# Side-chain edits in a minibinder against TsaE

The starting design was a 63-residue minibinder that laid two helices against a surface made mostly of loops. Its target was TsaE, a tRNA threonylcarbamoyladenosine biosynthesis protein from Lactobacillaceae. All structures and outcomes here were computed, by predicting each complex and assessing its interface, and none was measured.

Target sequence: MLEYHLTTHSYPETEDFGNKFSTLIQSGDVILLNGDLGVGKTTFTRGLARGLGIKKNVKSPTFTLIREYQDGKLPLYHMDAYRLENNPDEDLGFDEYFHGNGVTVVEWPQFIKDEVPEDHISVNIKRAGEDDRDITIKLHGDKYSSRDFGGIV

Starting binder: PPKNRAPEESREYLAFVEQHVREFVADGELDPDSPDFQAFLDFLSPDERRYLEGFVRRFLASQ

Computed backbone of the complex, before any changes:
């Protein structure tokens, strides 16, 4: 398993990194975003969406669980699983997204760990000071073993 | 069933949710009566729901 690290020093830098990250993303990729409230998960996702050519404003899918964006070069499926811990009634067809032709980004993936594919890209964002964020990328499984994020970190 | 949070954790979460409400309202995308928003409110504890419903009501009235 390969692991990559970088530090960003502002929200714009975190968004810019999301944009760079998009250049290595392919149809069918699943990205698990880990990090505390307000750390920059949606900021990162906004950058990723911009890099895919999506023009719509990307917002946290807190109220809808899933938001779909179809106007870029790949569909983007943005999920927030925070409310699903111990409340699994909301089967929204996660398999259809994970195994579809788009890119799926999951915030708070630990709350649906039984649903997420074993093969995925993990992005962890931690506070490292007031405006600093430590970002760690881990590649899980054979599907991602040949991806190389070294050029963008 | 509602997610069980310590009071301080609950307050921090609700502050975060308030920010999202502001973003959705700013874009004209918040419908408090929608099934999605009602399902989200059902996730909250009774105290959290009461607080957030009050906030949403006051915020929309101020627009």

Target Phe63 sat at the centre of the interface, surrounded by binder Val17, His20, Val21 and Phe24 from helix 1, Leu30 from the connecting loop, and Phe37 and Phe40 from helix 2. Binder Asp27 and Glu29 formed salt bridges with target Lys59. Elsewhere, binder Tyr13, Phe16 and Phe43 covered a patch comprising target Leu37, Tyr82 and Arg83.

## Step 1. Asp27 and Asp36

The model suggested that tyrosine in place of Asp27, with glutamate in place of Asp36, left affinity lower than at the start. Asp27, in helix 1, had paired with target Lys59, while Asp36, in helix 2, had rested on target Thr64. The variant could not be placed reliably, but losing the charge opposite the lysine was a plausible cost.

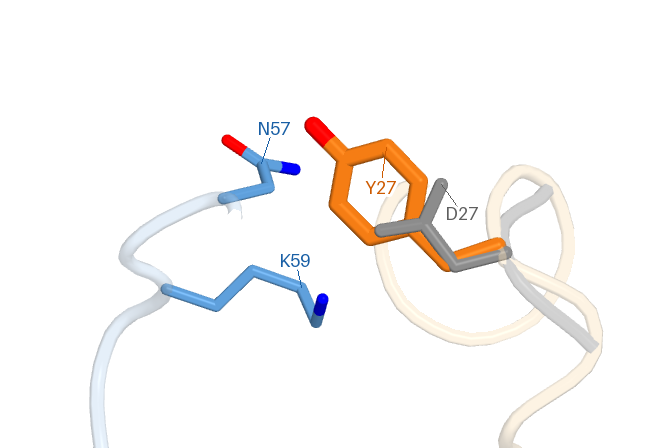
Tyrosine (orange) in place of Asp27 (gray), overlaid on the earlier pose, beside target Asn57 and Lys59 (blue). These views use one predicted model apiece and draw its polar contacts as dashes; only those that persist from model to model count as bonds in the text.

## Step 2. Val17 and Glu23

With isoleucine in place of Val17 and alanine in place of Glu23, predicted affinity declined. These helix 1 residues had touched target Phe63 and Lys59, respectively. Isoleucine may have crowded the ring, or alanine may have offered the lysine too little; no dependable structure emerged to distinguish the two.

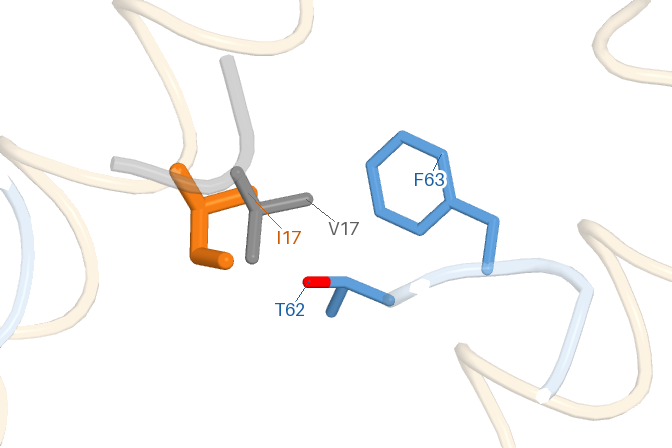
Isoleucine in place of Val17, with target Thr62 and Phe63.

## Step 3. Phe16 and Phe40

With tryptophan in place of Phe16 and histidine in place of Phe40, modelled recognition of the target was poorer than in the best design so far. Phe16 had lain against target Leu37, and Phe40 against target Thr62 and Phe63. The new contacts were uncertain, although a smaller, more polar ring at position 40 probably suited the hydrophobic centre less well.

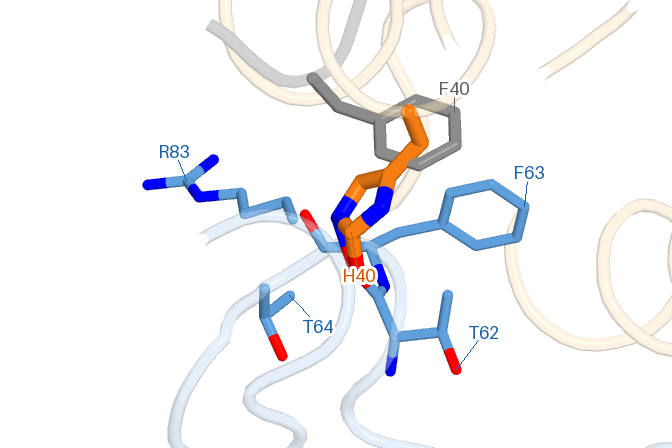
Histidine in place of Phe40, near target Thr62, Phe63, Thr64 and Arg83.

## Step 4. Phe16 and His20

Isoleucine in place of Phe16, with phenylalanine in place of His20, roughly retained the predicted affinity. Ile16 still met target Leu37, so that contact did not require a ring. Phe20 kept target Ser60 and Phe63 and also reached Thr62, while binder Arg5 gained a hydrogen bond to target Tyr82. These additions brought no clear advantage, and the edits were not kept.

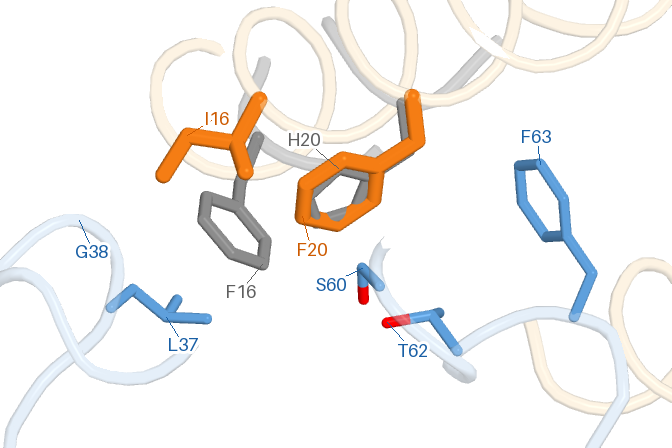
Phenylalanine in place of His20 and isoleucine in place of Phe16, with target Leu37, Ser60, Thr62 and Phe63.

## Step 5. Phe16 and Phe24

The variant with serine in place of Phe16 and glutamine in place of Phe24 was predicted to bind more weakly than the best design so far. The rings had covered target Leu37 from position 16, and target Lys59 and Phe63 from position 24. Smaller polar replacements presumably buried less nonpolar surface, though their placement remained unresolved.

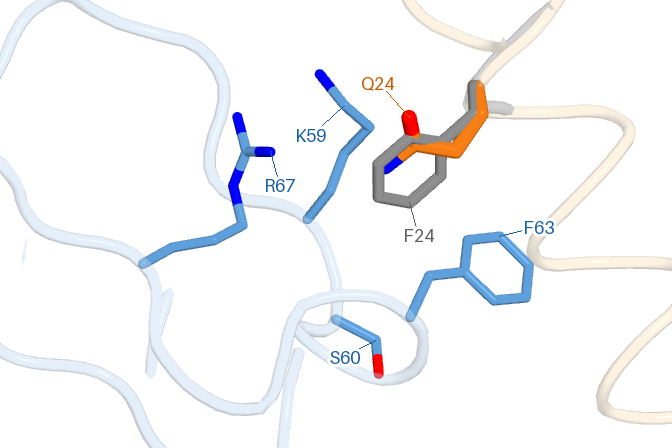
Glutamine in place of Phe24, overlaid on the earlier pose, with target Lys59, Ser60, Phe63 and Arg67.

## Step 6. Glu23

When the binder carried tryptophan in place of Glu23, its affinity was expected to fall. Glutamate had lain along target Lys59, and the variant gave no trustworthy binding geometry. Because this edit came alone, it suggested that a bulky neutral ring suited the lysine's surroundings less well than a flexible acid.

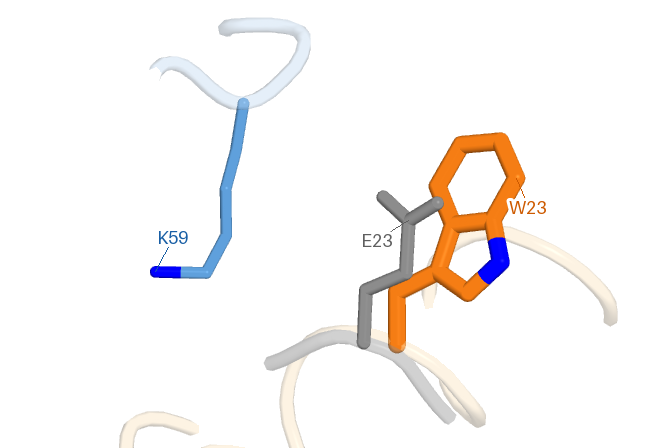
Tryptophan in place of Glu23, beside target Lys59.

## Step 7. Ala39 and Phe40

According to the model, methionine in place of Ala39 and histidine in place of Phe40 left affinity lower than before. In helix 2, Ala39 had only grazed target Arg83, whereas Phe40 had pressed against target Thr62 and Phe63. The variant's position was uncertain. Histidine at 40 had now appeared in two unfavorable pairs, which cast suspicion on it without isolating its effect.

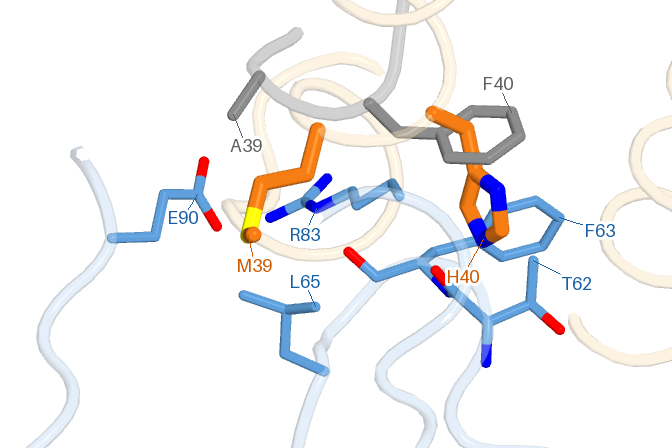
Histidine in place of Phe40 and methionine in place of Ala39, overlaid on the earlier pose, near target Thr62, Phe63 and Arg83.

## Step 8. Val21

For the variant with glycine in place of Val21, computed affinity declined. Valine had formed part of the wall around target Phe63. Glycine has no side chain and tends to destabilize helices, so a gap or a looser helix 1 could have been responsible. No reliable complex was available to show either.

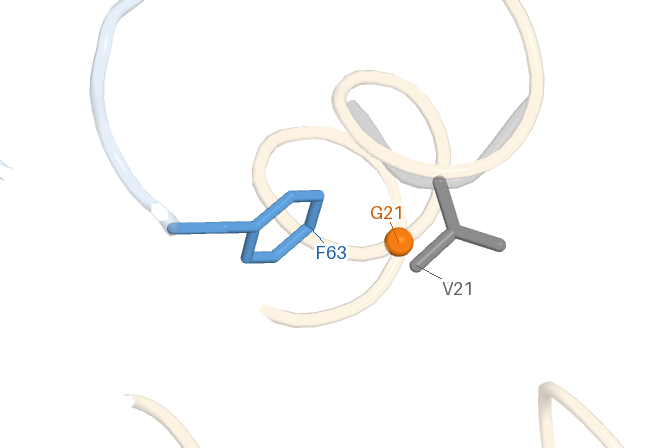
Glycine in place of Val21, overlaid on the earlier pose, beside target Phe63.

## Step 9. Arg5 and Phe24

With histidine in place of Arg5 and tryptophan in place of Phe24, predicted recognition was about equal to that of the best design so far. Loop position 5 only brushed target Tyr82, before and after. Trp24 kept target Lys59 and Phe63, spread onto Pro61, Thr64 and Arg67, and hydrogen-bonded to the Ser60 backbone. Binder His20 gained a hydrogen bond to target Thr62, and binder Asp27 settled against target Lys59. The contacts did not explain why this broader footprint gave no gain, and the starting design stayed.

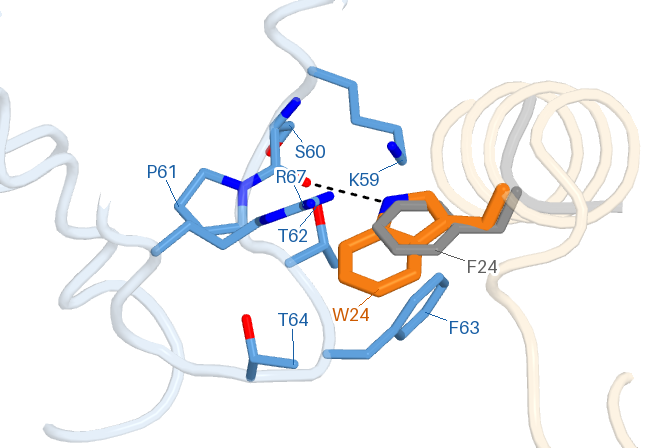
Tryptophan in place of Phe24, with target Lys59 through Thr64 and Arg67.

## Step 10. Phe16 and Glu29

Valine in place of Phe16, with tyrosine in place of Glu29, diminished the predicted affinity. Phe16 had covered target Leu37, and Glu29 had reached from the loop to form salt bridges with target Lys59 and Arg67. The new arrangement was unclear, but neutral tyrosine could not replace that charge pairing, a likely part of the loss.

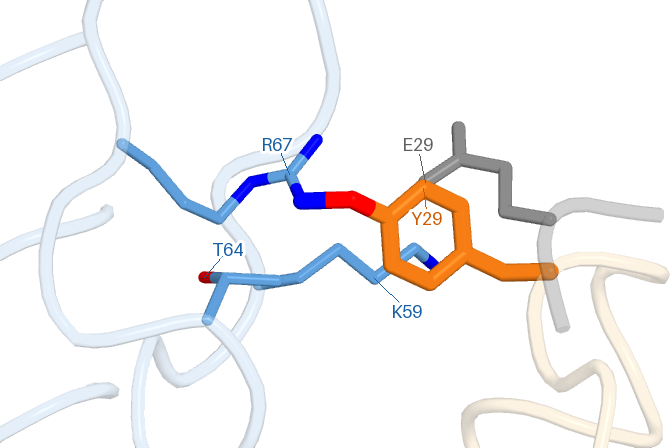
Tyrosine in place of Glu29, near target Lys59, Thr64 and Arg67.

## Step 11. Phe16 and Phe43

The variant with tyrosine in place of Phe16 and tryptophan in place of Phe43 was predicted to be a far stronger binder than the best design so far. Tyr16 kept target Leu37 and extended to Gly38. Trp43, in helix 2, met target Tyr82 and Arg83 as phenylalanine had, and binder Asp27 added packing against target Lys59. The larger aromatics may have covered these loops more fully, though neither could be credited alone. Both were carried forward.

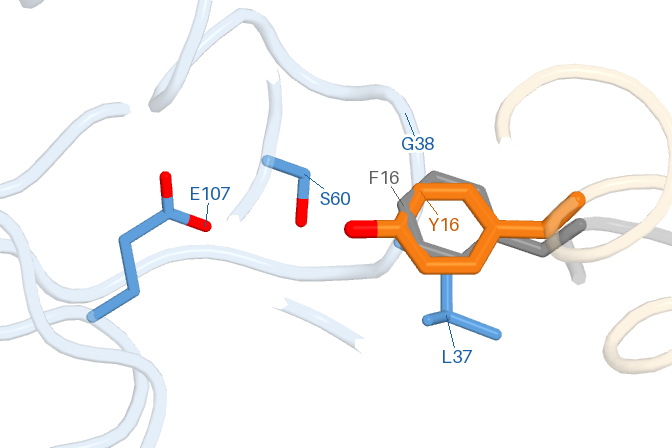
Tyrosine in place of Phe16, with target Leu37, Gly38, Ser60 and Glu107.

## Step 12. Lys3 and Glu23

With the binder carrying leucine in place of Lys3 and lysine in place of Glu23, affinity was expected to fall sharply. Lys3, in the opening loop, had formed a salt bridge with target Glu85, and Glu23 had touched target Lys59. No convincing complex emerged. Removing one charge pair and setting a positive charge beside the target's lysine could both have hurt.

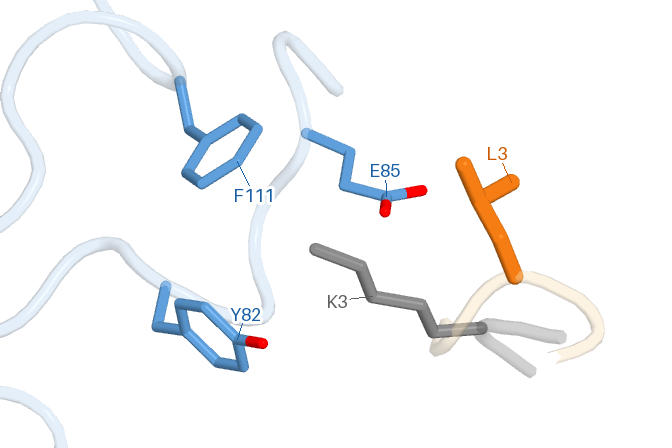
Leucine in place of Lys3, overlaid on the earlier pose, near target Tyr82, Glu85 and Phe111.

## Step 13. Phe24

The model suggested that tyrosine in place of Phe24 left affinity higher than before. The ring still lay against target Lys59 and Phe63, and the residue now hydrogen-bonded to the backbone of target Ser60. Binder His20 also gained packing against target Thr62, and binder Phe40 against target Arg83. The added hydroxyl was the only chemical difference, and probably helped by anchoring the ring to the target loop. Tyr24 was carried forward.

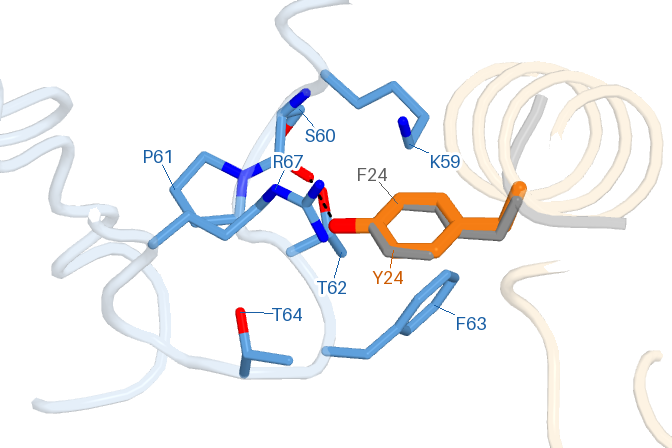
Tyrosine in place of Phe24, with target Lys59 through Thr64 and Arg67.

## Step 14. Glu23 and Tyr24

With serine in place of Glu23 and phenylalanine in place of Tyr24, computed affinity declined steeply. The short serine scarcely reached target Lys59. Phe24 kept the ring's packing but lost the hydrogen bond to target Ser60, and binder His20 lost both its packing and a hydrogen bond with target Thr62. This fitted a role for the tyrosine hydroxyl, though serine may have shared the blame.

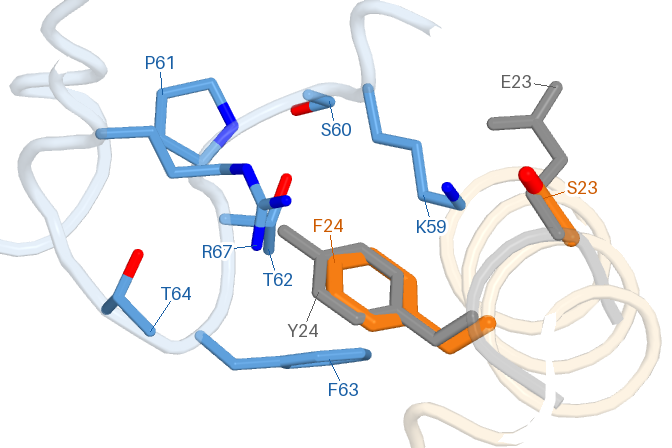
Phenylalanine in place of Tyr24 and serine in place of Glu23, near target Lys59, Ser60, Thr62 and Phe63.

## Step 15. Asp27

With tyrosine in place of Asp27, modelled recognition was far poorer than in the best design so far. Aspartate had hydrogen-bonded to target Asn57 and formed a salt bridge with target Lys59. Tyrosine touched both residues but made neither polar interaction. Isolated from its partner in step 1, this edit suggested that packing could not substitute for the carboxylate.

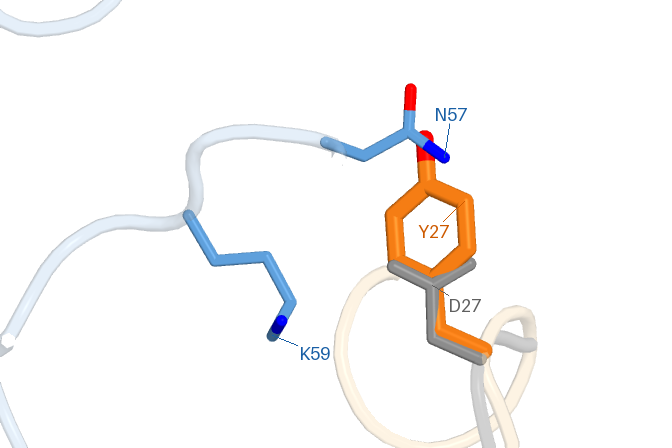
Tyrosine in place of Asp27, beside target Asn57 and Lys59.

## Step 16. Tyr24 and Asp36

Leucine in place of both Tyr24 and Asp36 greatly diminished the predicted affinity. Leu36 rested on target Thr64 as aspartate had. Leu24 kept target Phe63 but lost Lys59 and the hydrogen bond to Ser60, while binder His20 lost contact with target Thr62 and Phe63. The contacts pointed toward position 24, where leucine lacked tyrosine's reach and hydroxyl, but the edits were not tested separately.

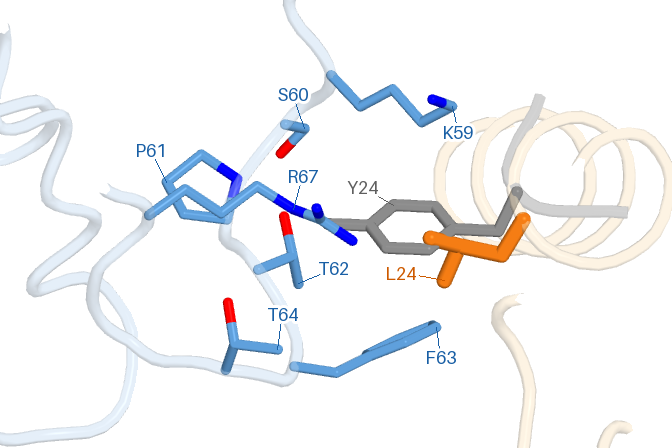
Leucine in place of Tyr24, with target Lys59 through Thr64 and Arg67.

## Step 17. His20 and Glu23

The variant with asparagine in place of His20 and aspartate in place of Glu23 was little different in predicted binding from the best design so far. Asn20 gave up packing against target Ser60 and Thr62, but preserved the Thr62 hydrogen bond and the Phe63 contact. Asp23 still touched target Lys59. Shorter side chains with similar polar chemistry apparently sufficed, though they were not adopted.

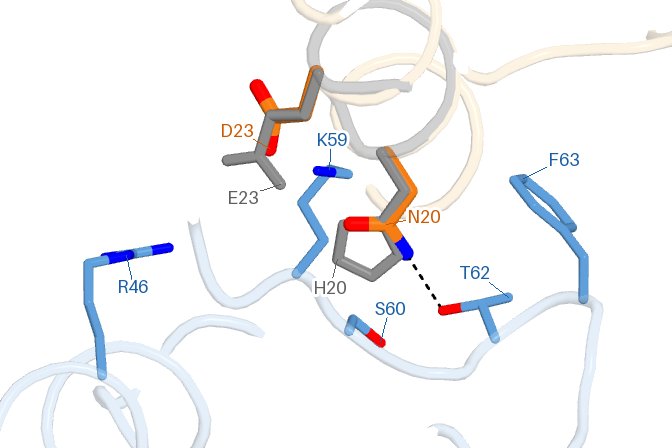
Asparagine in place of His20 and aspartate in place of Glu23, near target Lys59, Ser60, Thr62 and Phe63.

## Step 18. Tyr16 and Leu30

When the binder carried glutamate in place of Tyr16 and phenylalanine in place of Leu30, its affinity was expected to rise. Glu16 kept target Leu37 and exchanged packing against Gly38 for a hydrogen bond to its backbone, plausibly because a carboxylate readily accepts bonds from backbone NH groups. Binder Trp43 gained a hydrogen bond to the backbone of target Arg83.

Meanwhile, Phe30 only skimmed target Phe63, where leucine had packed, and binder Tyr24 lost contact with that ring. The new hydrogen bonds may have outweighed these losses, but neither edit's share was established. Both were kept.

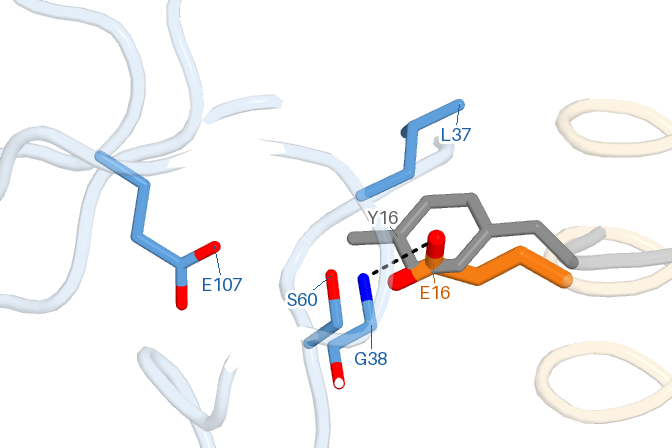
Glutamate in place of Tyr16, with target Leu37, Gly38, Ser60 and Glu107.

## The resulting design

The best design overall came from step 18 and was predicted to bind far better than the start, with a confidently modelled interface. It carried Trp43 from step 11, Tyr24 from step 13, and Glu16 and Phe30 from step 18.

Final binder: PPKNRAPEESREYLAEVEQHVREYVADGEFDPDSPDFQAFLDWLSPDERRYLEGFVRRFLASQ

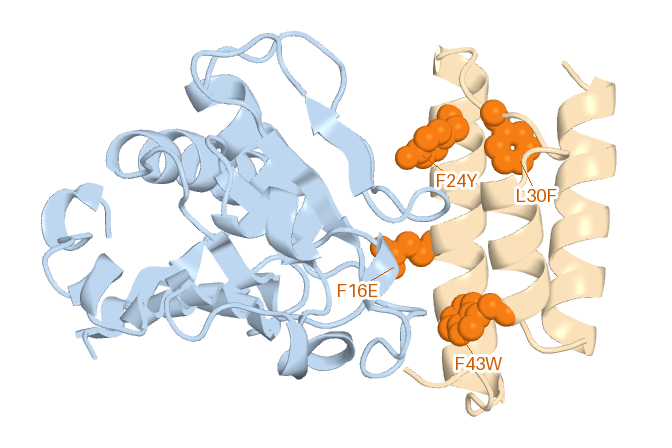
The final complex, with the target pale blue, the binder pale orange and side chains that differ from the start as orange spheres.

## What this target wanted from a binder

The predictions favored a hydrophobic pocket around target Phe63, built from binder Val17, Val21, Phe37 and Phe40. Beside it, they favored acids at binder positions 23, 27 and 29, facing target Lys59 and, for position 29, Arg67.

They also favored side chains that combined packing with hydrogen bonds to the target's loop backbone: binder Tyr24 to target Ser60, binder Glu16 to target Gly38, and binder Trp43 to target Arg83. Of these, only Tyr24 was introduced alone. Position 16 kept contact with target Leu37 through varied chemistry, and position 20 accommodated histidine, asparagine or phenylalanine near target Thr62.

The predictions argued against glycine at 21 and against bulky aromatics replacing the acids at 23 or 27. Less directly, paired edits warned against lysine, alanine or serine at 23, leucine or glutamine at 24, loss of the charge at 29, and histidine at 40.